Substitutions in a minibinder against an RGS domain

A phenylalanine in a short loop between helices was the landmark of this site on an RGS domain-containing protein from Bilateria. The starting design was a helical minibinder of 91 residues. All structures and binding effects described here were computed, and however plausible, they remain unmeasured predictions.

Target sequence: SGRAGADEVLAWGRSFERLVRSPTGRAHFRHFLRGEFSEDNLLFWLACEELRAGTDDTSLPERMRTIYEEYISILSPREVSLDSRAREAINEGMEEPGVGTFDEAQQQIYMLMQRDSYPRFLASEHYRSLLQGAPDKSTAAVSQDSRPVNPRRR

Starting binder sequence: GLKRKNIRVFKEKLKKLKAKLKKFMKRKSDGEDVDEDEYEELKAELKDLIDSIDDVDDDDDDDYSPNDTNLLNSIKRQAKKVTRALRKLEQ

Predicted structure:
């Protein structure tokens, strides 16, 4: 197959981790999330993954501020929904920058997507079509989020 | 459908109100006095948005999906947070 083989598509159905760690899987999931007005959850999760993957401590405070302004600020058009404890923890962590400042919020959003959006994605016609031999010669039909995600499982 | 249309409209309105409040806060941070008419207009628009969402919730003639309900609740929570932020500028 072009971008995703049958085995990979099946693996997405058995593991949310496998879906979000696959660039092709993320592109399909992001498209689905856009139709549900919730793609910013995935983008926030990815931004946090990239923060953790970075090795340049000099740029860490700037990268944290970027994530904050884009996804945490109540005035951001891309604000993700966080409970007040997670938001307070981020606000406190912004005073002393650390790569772990967003970890609790990231986990909250991951679990929200896994419990809520992910089952609906698996039930969608889009995913069903992928399982039944979705367009096999597609080499770039889906707009991919091509940013690499640091492997957390090794 | 009609439910998705309402959600899109509410999200766009919230985005616009966030942008207006952001500009308002920047001007205040730059030392400008609060324009009372603008403050009251923003407050009224936020209230109207929340009321509009509540009106859709109360009209159970249509069968909203659980996801649509979650989206409406999220928009309302964000609007309430923006409203609280606006009110703190008076304090």

The binder's first helix ran from the target's Phe37 to a second loop spanning Ile74 to Ser81. Its third helix faced both loops and the target's Arg120. Each mutant was made from, and compared with, the current lead, initially the starting design. Substituted residues are always the binder's, and their contacts the target's.

1. The first mutant had alanine in place of Lys22, a first-helix residue resting against the target's Leu75. Provided this substitution was present, the binder's hold was predicted to loosen, and the lead stayed. Alanine only grazed Leu75. Removing the long, charged side chain apparently carried a cost in this background.

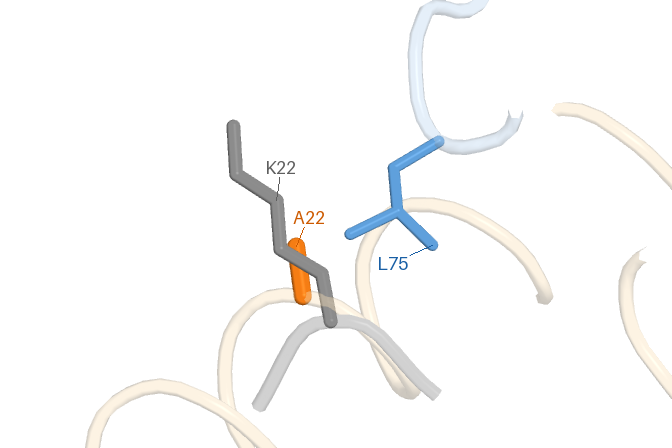
Alanine in place of Lys22 beside Leu75, with the old side chain gray, the new one orange and the target's residues blue. In every panel, a dashed line is a polar contact in that particular model; the text goes by what most predictions agree on, which may be fewer bonds.

2. The third helix received histidine in place of Gln78, glycine in place of Lys81 and leucine in place of Val82. Gln78 had leaned on Glu79, Lys81 had formed a salt bridge with it near the like-charged Arg87, and Val82 had brushed Ile74. Following these substitutions, predicted binding was far weaker, and they were dropped. No reliable complex emerged. Glycine may have destabilized the helix, but its effect was not isolated.

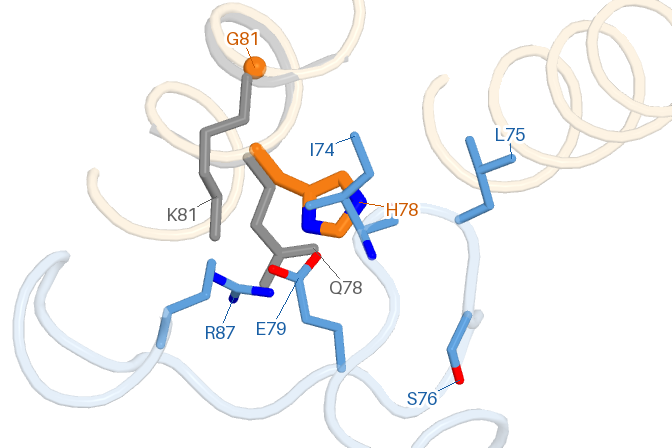
Histidine at 78 and glycine at 81, laid onto the earlier pose near Ile74, Glu79 and Arg87.

3. Glutamate in place of Lys22 reversed the charge beside Leu75. Modelled binding after this substitution deteriorated, and lysine was retained. Glutamate still lay against Leu75, so the contacts did not explain the decline. The loss of positive charge, shared with the alanine mutant, may have mattered.

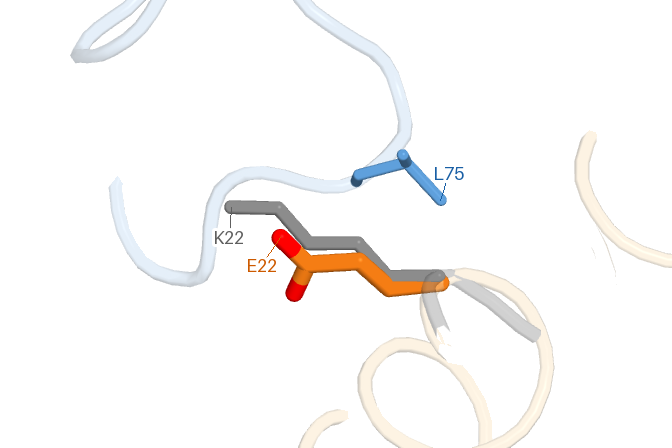
Glutamate in place of Lys22, next to Leu75.

4. This mutant combined methionine in place of Lys11, arginine in place of Lys18 and aspartate in place of Ala85. Lys11 had lain against Phe37, and Ala85 had skimmed Ile74. Lys18 had hydrogen-bonded to the backbone of Ile74 and Ser76, touched Leu75 and paired with Glu79. With all three present, the hold was predicted to loosen greatly, so none was kept. The binder's placement became uncertain. Arginine might have fitted the loop poorly, or aspartate might have been unwelcome near the nonpolar Ile74.

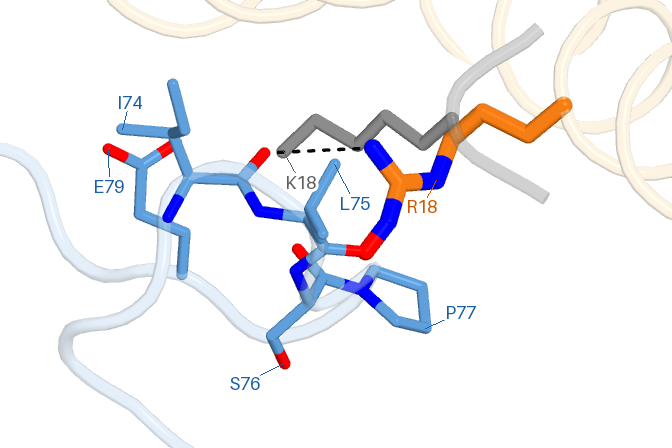
Arginine in place of Lys18, beside the loop residues Ile74, Leu75, Ser76, Pro77 and Glu79.

5. Next came phenylalanine in place of both Arg4 and Leu21, with glutamate in place of Ser74. Arg4 had hydrogen-bonded to the Gly35 backbone and touched Phe37, Leu21 had met Leu75, and Ser74 had only just reached Ser81. Following these substitutions, computed binding was much weaker, and the lead stood. No dependable arrangement was found. Bulky rings could have crowded the interface, though the new negative charge was also a suspect.

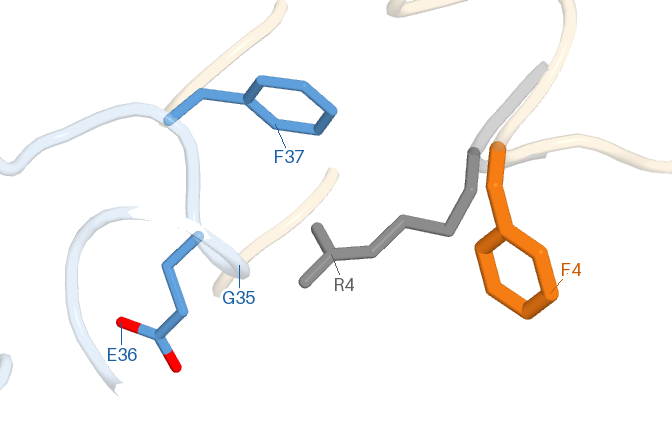
Phenylalanine in place of Arg4, laid onto the earlier pose by Gly35, Glu36 and Phe37.

6. The first helix took lysine in place of Arg4, proline in place of Lys15 and alanine in place of Lys22, which had touched Gly35 and Phe37, Pro77, and Leu75, respectively. Predicted binding after these substitutions deteriorated sharply, and they were discarded. The complex could not be placed with confidence. Proline, which lacks the backbone hydrogen a helix needs, was a plausible but untested cause.

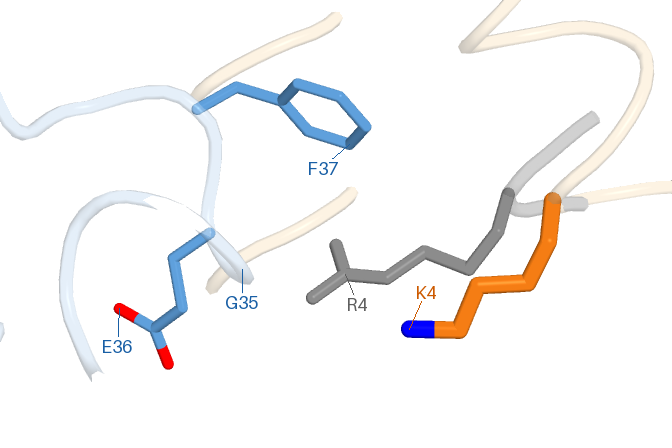
Lysine in place of Arg4, laid onto the earlier pose by Gly35, Glu36 and Phe37.

7. Valine in place of Ile7 accompanied aspartate in place of Asn67 and phenylalanine in place of Arg77. Ile7 had rested on Phe37, Asn67 of the third helix had hydrogen-bonded to Arg120, and Arg77 had grazed Ser81. Provided these were present, the modelled hold loosened drastically, and the lead was unchanged. No trustworthy contacts could be read. Aspartate might have suited Arg120 yet been repelled by nearby Glu36 and Asp116, though the other substitutions could equally have been responsible.

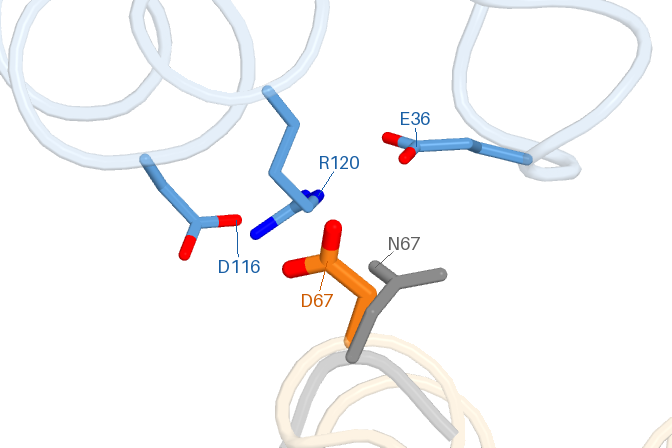
Aspartate in place of Asn67, laid onto the earlier pose among Glu36, Asp116 and Arg120.

8. Histidine in place of Asn67 changed only the side chain bonded to Arg120. Following this substitution, the binder was predicted to bind more strongly, and it became the current lead. Histidine kept the hydrogen bond to Arg120, added one to the Glu36 backbone and nestled against both residues. Its ring, able to donate and accept hydrogen bonds, probably helped by bridging two parts of the target.

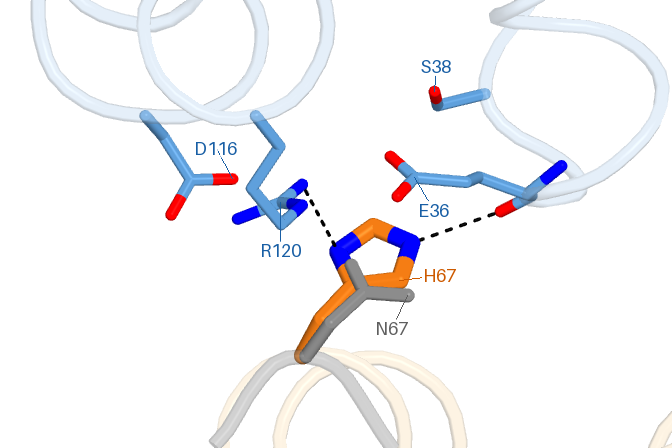
Histidine in place of Asn67, among Glu36, Ser38, Asp116 and Arg120.

9. Methionine in place of Lys81 removed a charge that paired with Glu79 near Arg87, on a side chain now also touching Ile74. Computed binding after this substitution remained comparable, and lysine stayed. The salt bridge disappeared, and methionine scarcely reached Ile74. Relief from repulsion by Arg87 may have offset these losses.

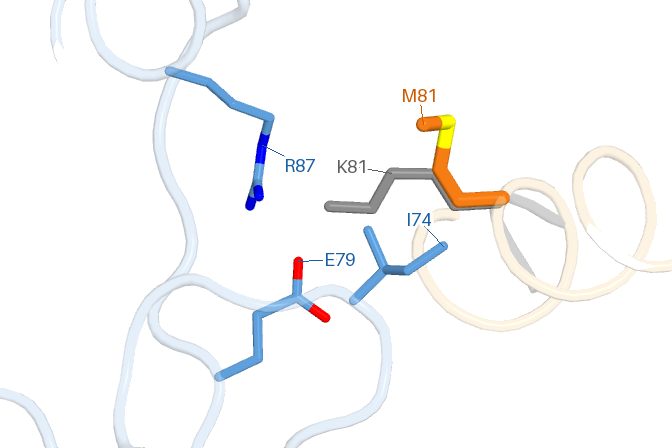
Methionine in place of Lys81, near Ile74, Glu79 and Arg87.

10. This mutant carried asparagine in place of His67, lysine in place of Arg77 and phenylalanine in place of Lys81. The old residues had bridged Glu36 and Arg120, brushed Ser81, and met Ile74 and Glu79, respectively. With these substitutions, the hold was expected to loosen severely, and they were set aside. No convincing complex formed in the model. Asparagine presumably surrendered the earlier gain, but the starting design had tolerated it, so the others probably contributed.

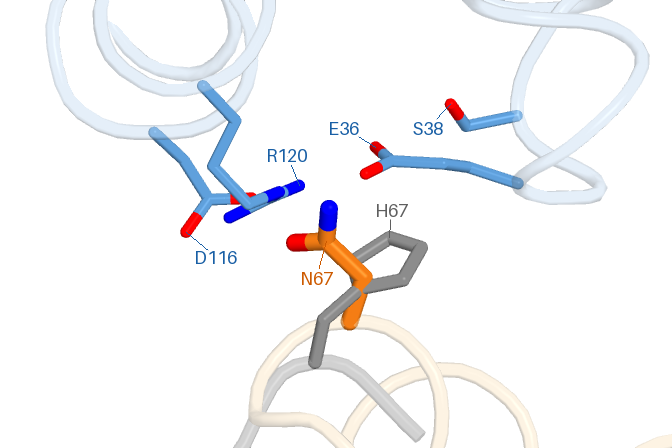
Asparagine in place of His67, laid onto the earlier pose among Glu36, Ser38, Asp116 and Arg120.

11. Glutamine in place of Arg4 shortened a side chain that bonded to the Gly35 backbone and lay against Glu36 and Phe37. Following this substitution, predicted binding was about as strong as before, and the lead remained. Only the Phe37 contact survived, suggesting that arginine's charge and hydrogen bond added little.

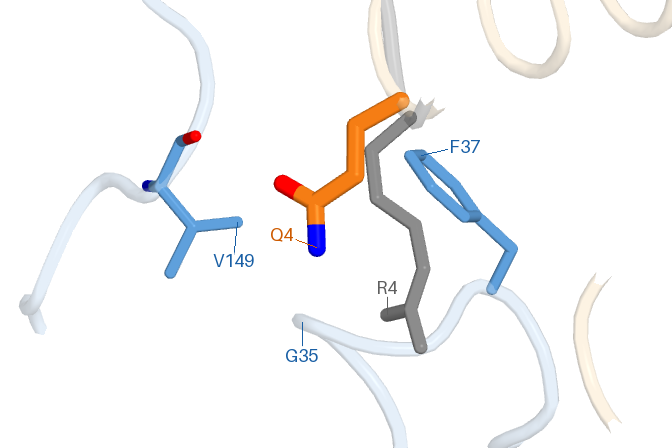
Glutamine in place of Arg4 with Gly35, Phe37 and Val149, the old binder laid onto the new pose.

12. Tyrosine in place of His67 put a larger ring at the bridge between Glu36 and Arg120. Modelled binding after this substitution deteriorated, so histidine was kept. Tyrosine touched both residues and hydrogen-bonded to the backbone and side chain of Glu36, but no longer to Arg120. Bonding to both partners seemed to matter more than extra bonding to one.

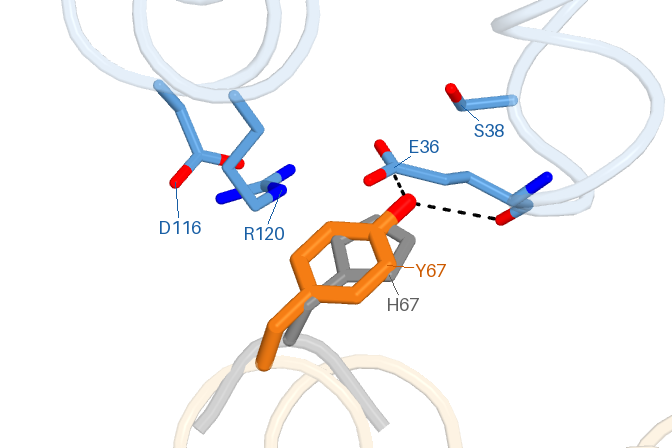
Tyrosine in place of His67, among Glu36, Ser38, Asp116 and Arg120.

13. Isoleucine in place of Lys18 came with glutamate in place of His67 and asparagine in place of Gln78. Lys18 had bonded to the Ile74 loop and Glu79, His67 to Glu36 and Arg120, and Gln78 had touched Glu79. Provided all three were present, the predicted hold loosened greatly, and none went forward. The binding geometry was unresolved. Isoleucine could not supply lysine's polar bonds, and glutamate approached acidic neighbours, so both attachment points may have suffered.

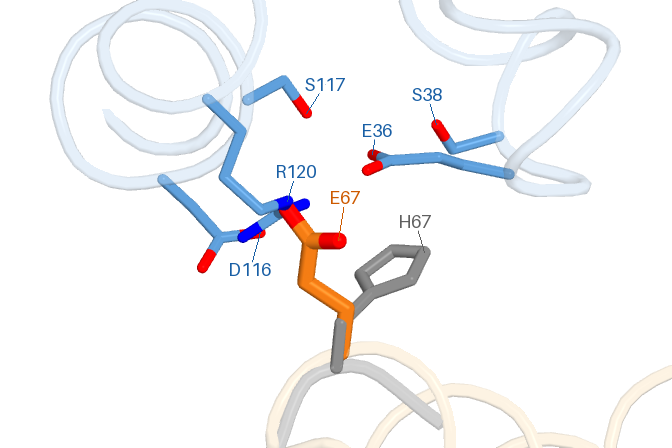
Glutamate in place of His67, laid onto the earlier pose near Glu36, Asp116 and Arg120.

14. Alanine in place of Lys22 was combined with glutamine in place of Asp68 and asparagine in place of Ser74. Lys22 had rested on Leu75, Asp68 had lacked a lasting contact, and Ser74 had grazed Ser81. Following these substitutions, computed binding was stronger, and this mutant became the current lead. Asn74 hydrogen-bonded to Ser81, Ala22 sat against Leu75, and the binder's Arg4 settled onto Gly35, while Gln68 had no consistent partner. The new bond or the removal of an acidic residue may have helped. Neither was isolated, and alanine alone had been unfavorable in the starting design.

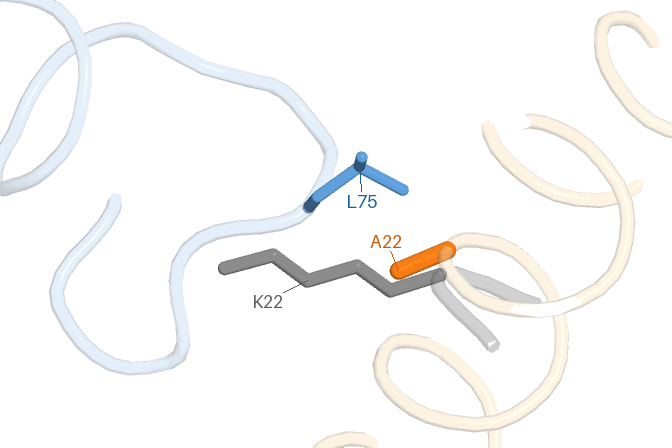
Alanine in place of Lys22, next to Leu75.

15. Lysine in place of Arg4 preserved the charge of a residue that bonded to Gly35 and touched it and Phe37. Predicted binding after this substitution remained comparable, and arginine was retained. Like glutamine, lysine kept only the Phe37 contact, again suggesting that the Gly35 bond was dispensable.

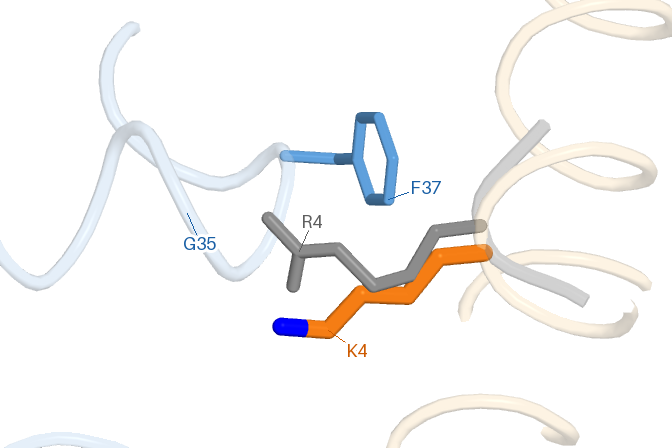
Lysine in place of Arg4, beside Gly35 and Phe37.

The best design overall was mutant 14, carrying Ala22, His67, Gln68 and Asn74. It had a confidently modelled interface and was predicted to bind far better than the starting design.

Final binder sequence: GLKRKNIRVFKEKLKKLKAKLAKFMKRKSDGEDVDEDEYEELKAELKDLIDSIDDVDDDDDDDYSPHQTNLLNNIKRQAKKVTRALRKLEQ

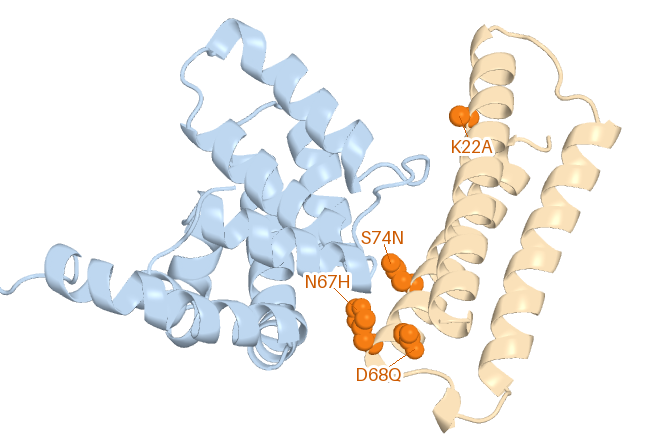
The final complex, with the target pale blue, the binder pale orange and side chains differing from the start as orange spheres.

The predictions favored a binder that covered both target loops. The target's Phe37 was met by nonpolar surface from the binder's Ile7, Leu71 and the stems of Arg4, Arg8 and Lys11. At the other loop, the binder's Leu21, Ala22 and Met25 covered Leu75, while Lys15 met Pro77. Lys18 supplied an amine to the loop backbone and Glu79, and Gln78 and Asn74 offered neutral hydrogen bonds to Glu79 and Ser81. Most of these roles were inferred from contacts rather than single substitutions.

The clearest preference was for histidine at binder position 67, a compact polar ring that finally bonded to the target's Glu36, Ser38 and Arg120. Position 4 tolerated glutamine or lysine, and position 81 methionine. The predictions argued against tyrosine at 67 and against glutamate, or alanine on its own, at 22. Acids at 67, replacements for Lys18, and proline or glycine within the helices also warranted caution, although they appeared only in combined mutants.